# Tuning an antibody against ribosomal protein uL30

The starting design is an antibody Fv that sits across several strands and neighboring loops of large ribosomal subunit protein uL30 from Acidobacteriota. Every structure and binding effect here is predicted by computer rather than measured.

Target: MPRKAKSPEAKAKASKRPAKKVTTAKSAKAKPPAAGDTIRIQYYRSFIAAPRTHKEVVRSLGITKLNQIVERPNTPSMRGAVAKVPHLLRLVE

Starting design: VH: EVKLEESGGGLVQPGGSMKLSCVASRFSISNKRMNWVRQSPEKGLEWVAQINNKAIGYATHYAESVKGRFTISRDDSKSSVYLQMNNLRAEDTGIYYCTGGNYENWGQGTLVTVSA VL: DIVMTQAAPSVPVTPGESVSISCRSSKSLNEYFDFDQLYWFLQRPGQSPQLLIYRASNRHSGVPDRFSGSGSGTAFTLRISRVEAEDVGVYYCMQNLQSPRTFGAGTKLELK

Here is the predicted structure of the unmutated complex.
């Protein structure tokens, strides 16, 4: 994610604010496939008190609202994300 | 070409039992939810049961009309799903379809007739 | 249980015409989801159902682009442009939001 002349007032170089990239990853609404090789992941508890790295996991799934459910491929990567933060994310039917 | 094939249907008297099988060919079902859906002239298409994949502990769900009488199971090593039907009633008569995942794959159906 | 209603039991059509088939649900189908969990199927005579549209507006692989889905919440429409003879059959909507999954009663597309 390059971009604009990493200006000083725009918080300078985005050099490491990678956590903000999670919320600006506009691929959060990628078209999920019809294929049944999917899992449904629910963000069921607020992350307000959670560590930053756990908040980033939630955001990396494109989740923006409490109780939101997203459908993702049933892969080790997606299952691993849920397993990392089971106090915020759960698999639902 | 992916294919689901149901078998095991037939004629059975009320109160009887029957086990349906569904075999997947040319694809793995191990990552999929699997379902049974039946069809009759009187009730149309009616979802019967679902069994989830290993990631969700093979959790099962049933329509209220069959709960306690039907049992869905799977054997991923054989790419197979089963429906054990006990205490059958006339209302269970219909064509039973095995469907995969988010209903993108359907078998040809197997006819179950419950008649005295 | 979520009730799925297809008000028209049949729709007569002349080949080449465009038609719309309606479906309503007793509950919003986008509760907590980014997309409405509404699915459309075609069952041709003597065949099993086949998926046409998933999540209200997405065509399943291999479905011609003359099929399109629209709507949200509790009201949905399947549009078939330039109907062909092979489109004859019964069209069902289904909600995939929650168990038990439920289907509409179907709308039969018949040639005039």
């Amino acid at each position: 994610m390059p971009r604009k002349a990493k200006s000083p007032e725009a918080k300078a170089k985005a050099s490491k604010r990678p956590a903000k990239k999670v919320t600006t990853a506009k691929s959060a609404k990628a078209k999920p496939p019809a294929a049944g090789d999917t899992i449904r992941i629910q963000y069921y508890r607020s992350f307000i008190a959670a560590p930053r790295t756990h908040k980033e996991v939630v955001r990396s799934l494109g989740i923006t609202k409490l109780n939101q459910i997203v459908e993702r491929p049933n892969t080790p990567s997606m299952r691993g994300a849920v397993a990392k933060v089971p106090h915020l994310l759960r698999l639902v039917e | 070409e992916v294919k689901l094939e149901e078998s095991g249907g037939g004629l059975v008297q009320p109160g009887g039992s029957m086990k349906l099988s569904c075999v997947a060919s040319r694809f793995s079902i191990s990552n999929k939810r699997m379902n049974w859906v039946r069809q009759s002239p009187e009730k149309g298409l009616e979802w019967v049961a679902q069994i989830n994949n290993k990631a969700i502990g093979y959790a099962t769900h049933y329509a209220e009309s069959v709960k306690g009488r039907f049992t869905i199971s799977r054997d991923d090593s054989k790419s197979s799903v089963y429906l054990q039907m006990n205490n059958l009633r006339a209302e269970d008569t219909g064509i039973y379809y095995c469907t995969g995942g988010n209903y993108e794959n359907w078998g040809q159906g197997t006819l179950v007739t419950v008649s005295a | 249980d979520i009730v799925m209603t297809q008000a028209a039991p049949s729709v007569p059509v002349t080949p080449g015409e465009s038609v719309s088939i309606s479906c309503r649900s007793s509950k919003s189908l986008n509760e907590y989801f980014d997309f409405d969990q509404l699915y459309w199927f075609l069952q041709r005579p003597g065949q099993s159902p086949q998926l046409l549209i998933y999540r209200a507006s997405n065509r399943h692989s291999g479905v011609p682009d003359r099929f399109s889905g629209s709507g949200s919440g509790t009201a949905f429409t399947l549009r078939i442009s330039r109907v062909e003879a092979e489109d004859v059959g019964v069209y069902y909507c289904m909600q995939n939001l929650q168990s038990p999954r439920t289907f509409g009663a179907g709308t039969k597309l018949e040639l005039k």

Numbering is sequential along each chain. Heavy-chain loops meet the target's A35 to T38, E71, N74 and L91. Light-chain loops cover target P32 to A34, R40 and I69, and both chains reach target E93. Each mutant is compared with the baseline, the best design so far, and its swaps carry forward only if it beats that design.

## 1. CDR-H3, CDR-L2 and CDR-L3

Do heavy-chain E104->V, light-chain H60->V and light-chain N96->D help or hurt? They hurt predicted binding badly. Heavy-chain E104 rests on target A35 and G36 and hydrogen-bonds to the G36 backbone, whereas valine only grazes A35. Light-chain D96 adds a salt bridge to target R40, and neither residue at light-chain 60 makes steady contact. The pose shifts, and no single swap can be blamed.

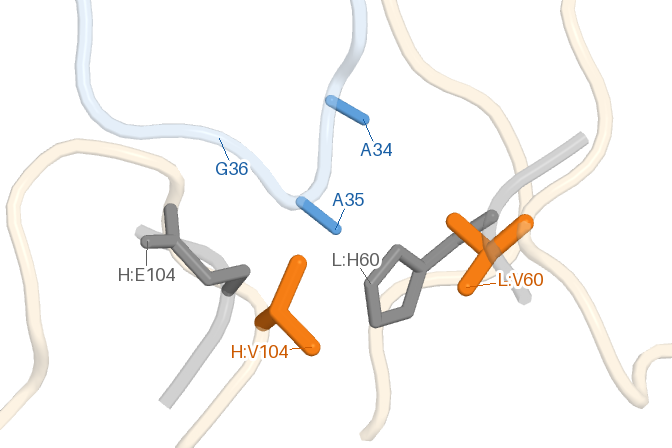
Heavy-chain E104->V and light-chain H60->V, with target A34, A35 and G36; old side chains are gray, new ones orange and target residues blue. Each close-up shows one of several predicted models, with close polar atoms joined by dashes; the text follows the consensus of the predictions, so the two can differ.

## 2. CDR-L1 and the light-chain framework

Is light-chain F33->Y with Y54->Q a gain-of-binding mutant? No, it is predicted to lose binding. Y33 keeps the packing on target R40 and I69 and adds a hydrogen bond to R40. Glutamine, however, gives up the ring that lies against target A34, which may outweigh that bond.

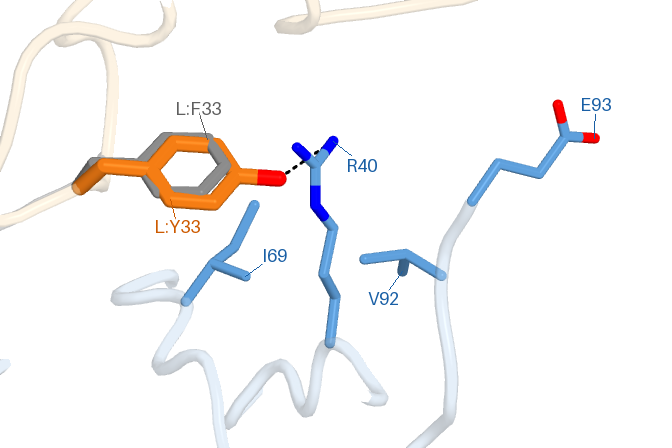
Light-chain F33->Y, with target R40, I69, V92 and E93.

## 3. Light-chain position 54

Is binding better after light-chain Y54->W, or not? It is predicted to be worse. Tryptophan leaves target A34 and only brushes P32, while heavy-chain E104 loses its bond to the target G36 backbone. The larger ring seems a poorer fit against this loop.

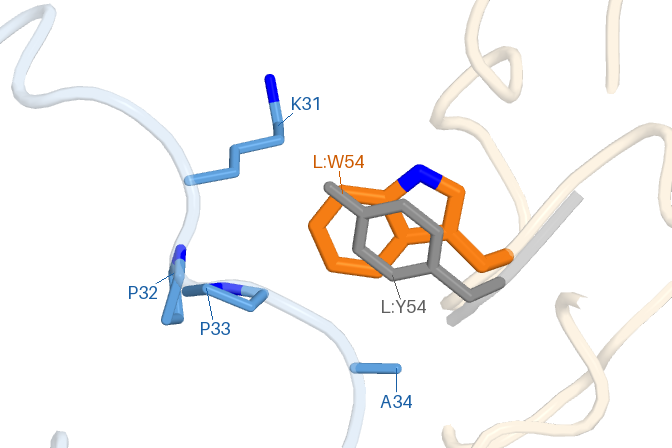
Light-chain Y54->W, with target K31 to A34.

## 4. Light-chain position 32

What consequence does light-chain Y32->H have for binding? Essentially none is predicted. Histidine loses the packing on target N67 but still rests on I69 and pairs with it backbone to backbone. That hydrogen bond needs no particular side chain, which may explain the tolerance.

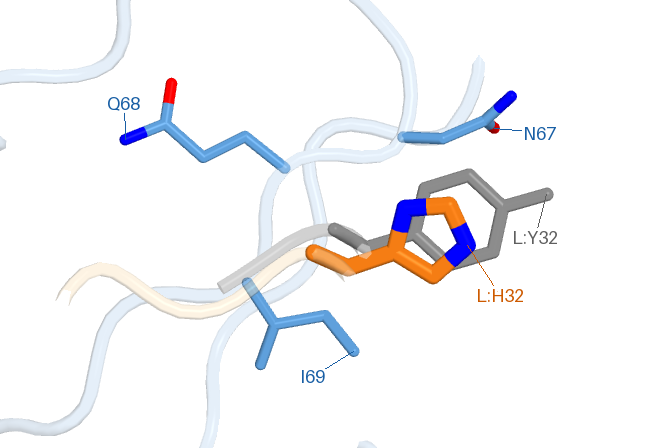
Light-chain Y32->H, with target N67, Q68 and I69.

## 5. CDR-H1, CDR-H2 and CDR-L1

Do heavy-chain K32->A, heavy-chain I56->Y and light-chain Y32->A help or hurt? They help predicted binding, and this mutant becomes the baseline. Where isoleucine meets only target L91, tyrosine packs on I39, L91, V92 and E93 and hydrogen-bonds to the backbones of R40 and V92.

Heavy-chain A32 gives up a salt bridge to target D37, but heavy-chain R33 forms one instead. Light-chain A32 retains the backbone bond to target I69. The tyrosine is the likeliest contributor, though this mutant does not isolate it.

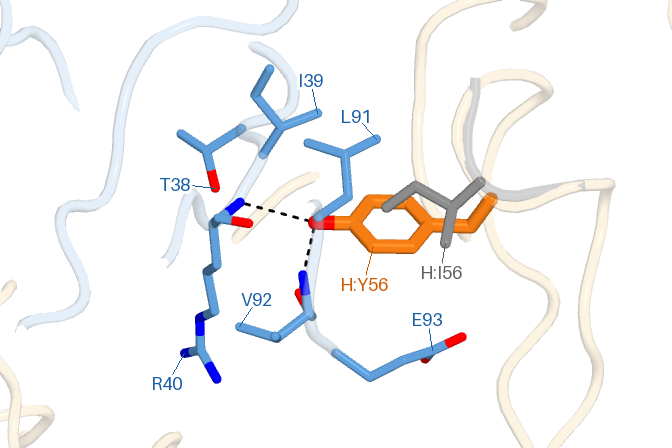
Heavy-chain I56->Y, with target T38 to R40 and L91 to E93.

## 6. Light-chain position 35

Should light-chain F35->W count as a gain-of-binding swap? Yes, binding is predicted to improve, and it joins the baseline. The phenylalanine has by now lost steady contact, while the larger tryptophan reaches target P32. Aromatic rings stack well on proline, although contacts also rearrange around CDR-H1, so the cause may not be purely local.

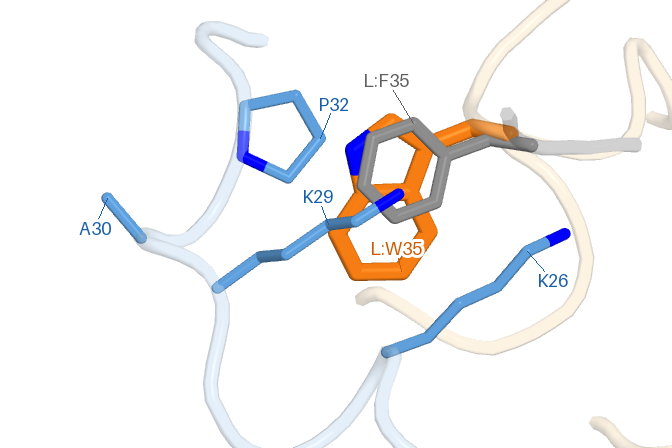
Light-chain F35->W, with target K29, A30 and P32, the old binder overlaid on the new pose.

## 7. Heavy-chain position 56

Is binding better after heavy-chain Y56->F, or not? It is predicted to be far worse. Phenylalanine still packs on target I39 and L91, but loses the backbone bonds to R40 and V92 and the packing on V92 and E93. Only a hydroxyl has been removed, so that group probably anchors the ring between these strands.

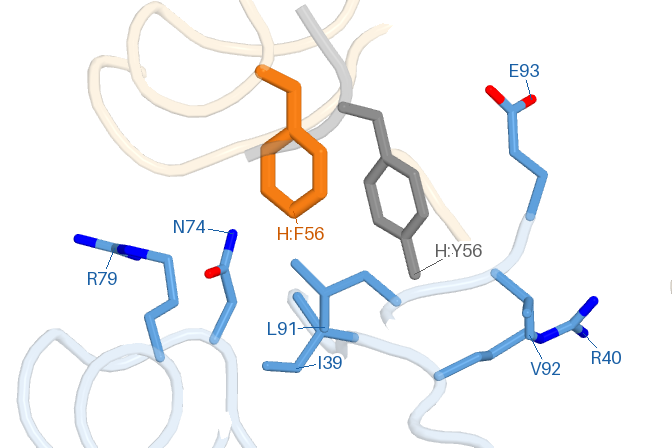
Heavy-chain Y56->F, with target I39, R40 and L91 to E93.

## 8. CDR-L2 and CDR-L3

What do light-chain R55->D and L97->P do to binding? They make it much weaker in the prediction. R55 lies on target P32, bonds to the P33 backbone and forms a salt bridge with E71, which aspartate would tend to repel. L97 bonds to target R40 through its backbone, which proline could distort. The mutant cannot be placed reliably, so both explanations are tentative.

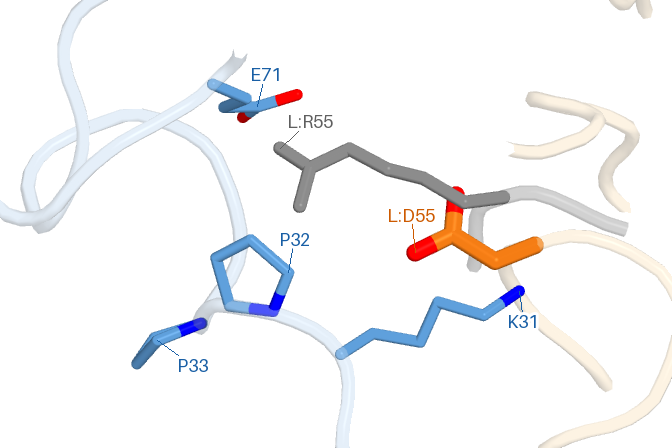
Light-chain R55->D, with target K31, P32, P33 and E71.

## 9. Heavy-chain position 56

Does heavy-chain Y56->T help or hurt? It hurts predicted binding. Threonine touches only target L91, and the antibody settles into a different pose. It has a hydroxyl, but is presumably too short to deliver it to the target backbone.

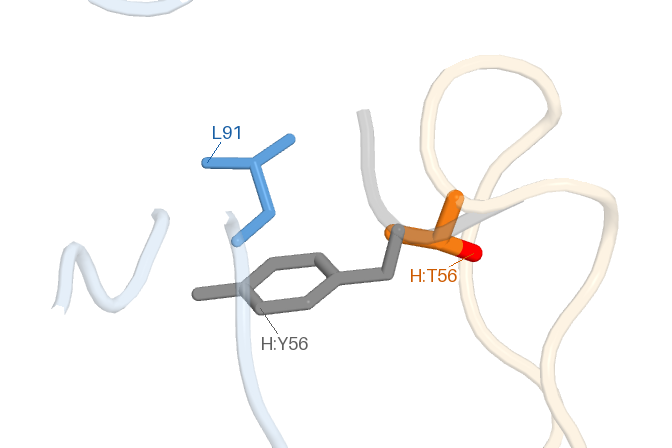
Heavy-chain Y56->T, with target L91, the old binder overlaid on the new pose.

## 10. CDR-H1 and CDR-H2

Is heavy-chain A32->R with Y56->V a gain-of-binding mutant? No, a large loss is predicted. Arginine might seem suited to target D37, yet it hardly reaches the residue that alanine packs against. Valine keeps none of tyrosine's contacts, and the pose moves. Losing the tyrosine probably accounts for much of the drop.

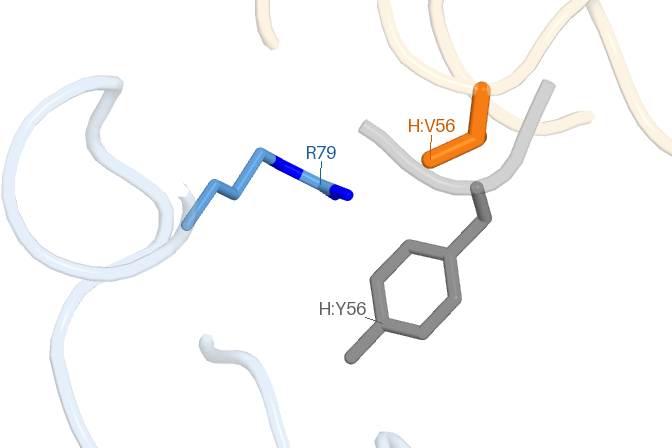
Heavy-chain Y56->V, with target R79, the old binder overlaid on the new pose.

## 11. Light-chain position 58

Is binding better after light-chain N58->M, or not? The prediction is that it worsens. Both side chains pack on target K31 and P32, so local contacts do not explain the result. Farther away, heavy-chain R33 loses hydrogen bonds to target G36 and T38.

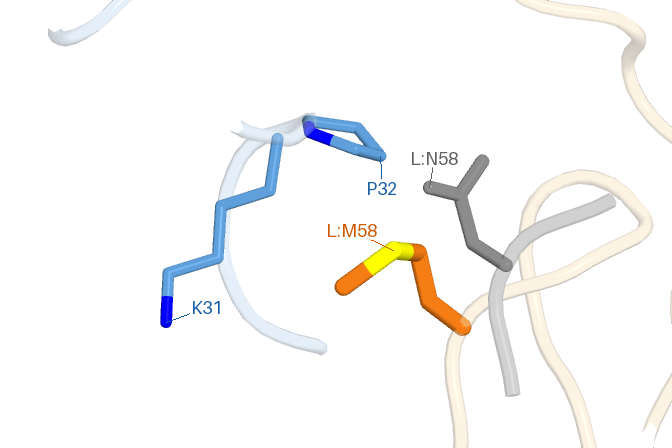
Light-chain N58->M, with target K31 and P32.

## 12. Light-chain position 97

What consequence does light-chain L97->E have? Predicted binding becomes much weaker. Glutamate forms no salt bridge with target R40, and the backbone bond to that residue disappears. Light-chain D34 also loses its backbone pairing with target I69. Leucine may help hold the light-chain loops in position.

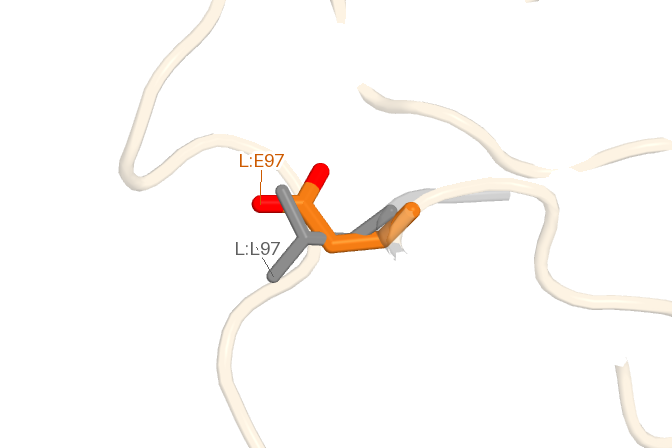
Light-chain L97->E, with no target residue close enough to be drawn.

## 13. Light-chain position 36

Does light-chain D36->M help or hurt? It is predicted to hurt. Neither residue contacts the target steadily, so any effect is probably indirect, perhaps through the shape of CDR-L1. Elsewhere, heavy-chain R33 loses a salt bridge to target E71, while light-chain Q37 gains a hydrogen bond to it.

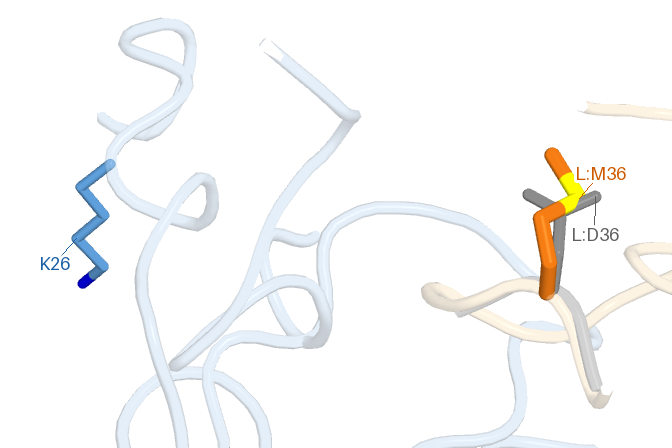
Light-chain D36->M, with target K26.

## 14. CDR-H3 and CDR-L1

Should heavy-chain E104->G with light-chain W35->F be considered a gain-of-binding mutant? No, the predicted effect is about neutral. Glycine drops the contacts with target A35 and G36, and phenylalanine drops the one with P32. New hydrogen bonds from heavy-chain N102 to target G36 and T38 may compensate.

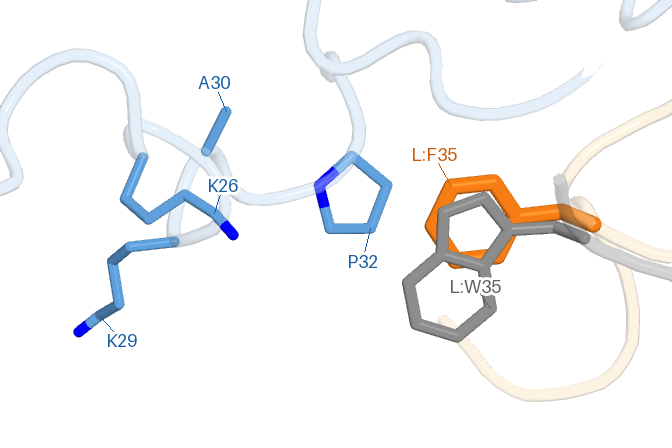
Light-chain W35->F, with target K29, A30 and P32.

## 15. CDR-H2 and CDR-L1

Is binding better after heavy-chain Y56->L and light-chain A32->Y, or not? It is expected to be far worse. The restored light-chain tyrosine regains target N67, but leucine merely skims target I39, N74 and L91, and the pose shifts. This fits the idea that hydrophobic bulk cannot replace the backbone bonds of heavy-chain Y56.

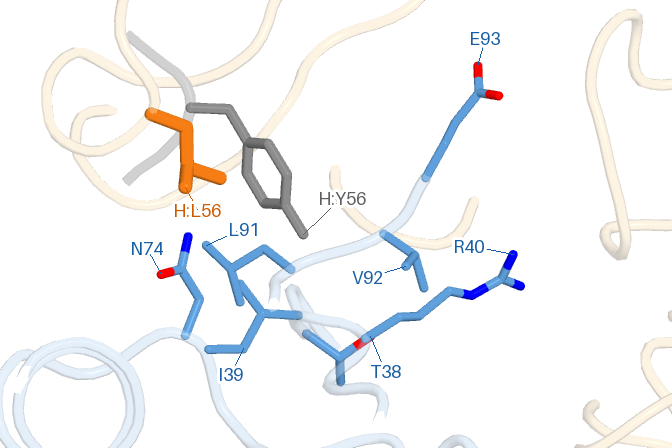
Heavy-chain Y56->L, with target I39, N74, L91 and V92.

## 16. CDR-H2 and CDR-L3

What do heavy-chain N53->S and light-chain R101->F do to binding? They strengthen it in the prediction, and both enter the baseline. Serine trades asparagine's bond to the target T38 backbone for one to N74. Light-chain R101, no longer paired with target E93, sits near the positive target R40. Phenylalanine makes no steady contact but removes that like charge. Either swap could be responsible.

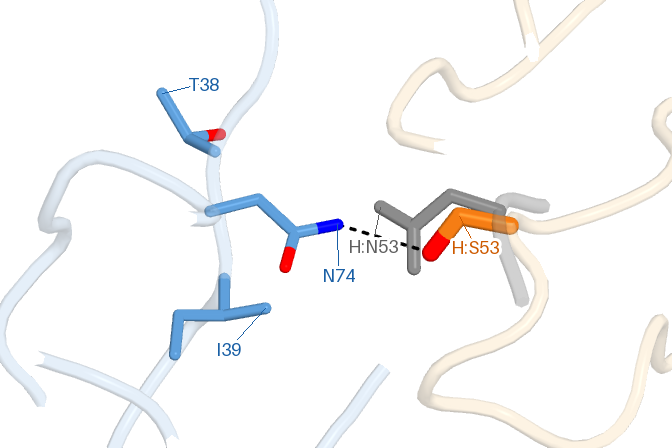
Heavy-chain N53->S, with target T38, I39 and N74.

## 17. Light-chain positions 32 and 34

Do light-chain A32->Y and D34->P help or hurt? They hurt predicted binding. Tyrosine adds packing on target N67, but proline loses aspartate's backbone bond to target I69 and its packing on V70. Proline has no backbone NH and restricts loop shape, making it the likelier cause.

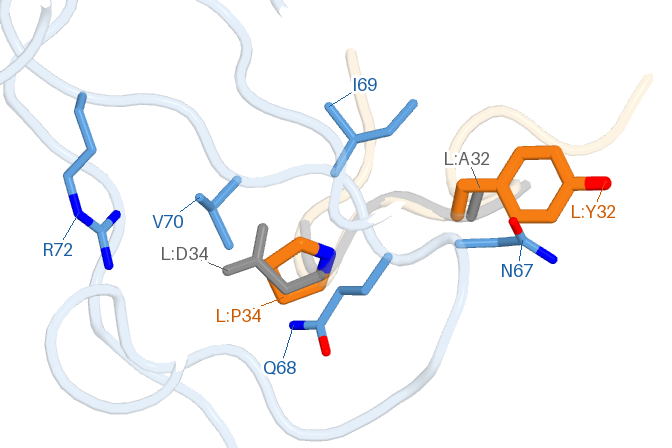
Light-chain A32->Y and D34->P, with target N67 to V70.

## 18. CDR-H3 and CDR-L1

Is heavy-chain E104->M with light-chain W35->V a gain-of-binding mutant? No, predicted binding is about unchanged. Methionine covers target G36 as well as A35, while valine abandons tryptophan's packing on target K29, K31 and P32. The changes may offset each other, or both may matter little here.

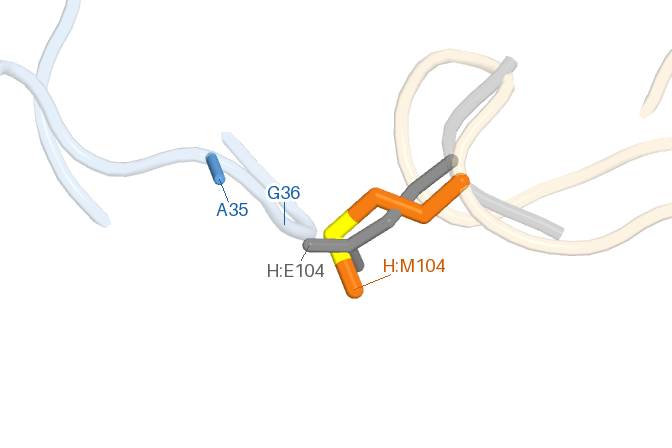
Heavy-chain E104->M, with target A35 and G36.

## What this target wants

The best design is mutant 16, with heavy-chain K32->A, N53->S and I56->Y, and light-chain Y32->A, F35->W and R101->F. It is predicted to bind far better than the start, through a confidently modelled interface.

Final design: VH: EVKLEESGGGLVQPGGSMKLSCVASRFSISNARMNWVRQSPEKGLEWVAQINSKAYGYATHYAESVKGRFTISRDDSKSSVYLQMNNLRAEDTGIYYCTGGNYENWGQGTLVTVSA VL: DIVMTQAAPSVPVTPGESVSISCRSSKSLNEAFDWDQLYWFLQRPGQSPQLLIYRASNRHSGVPDRFSGSGSGTAFTLRISRVEAEDVGVYYCMQNLQSPFTFGAGTKLELK

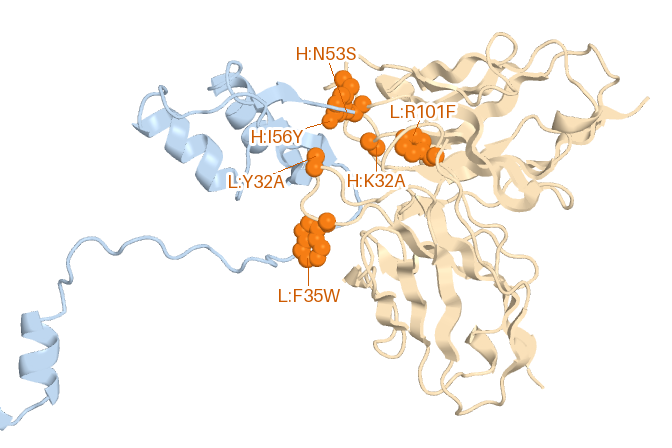
The final complex, with the target pale blue, the binder pale orange and side chains that differ from the start as orange spheres.

Above all, the predictions favor tyrosine at heavy-chain 56, with its ring against target I39 and L91 and its hydroxyl at the R40 and V92 backbones. Every mutant replacing it fares worse. Around it, polar heavy-chain R33 and N102 engage target T38 and E71, while N52 and H61 bond to target E93.

On the light chain, they favor preserving the backbone bonds from positions 32 and 34 to target I69, and from N96 and L97 to target R40. The target's P32 to A35 loop appears to suit light-chain Y54, N58 and R55, the last also pairing with target E71. Light-chain W35 helps predicted binding on its own but can be replaced when heavy-chain 104 also changes. Light-chain 32 tolerates smaller side chains.

The predictions argue against glutamate at light-chain 97, tryptophan at 54, and methionine at 36 or 58. More tentatively, they disfavor proline at the backbone-bonding positions, an acid facing target E71, and a positive charge at light-chain 101 beside target R40.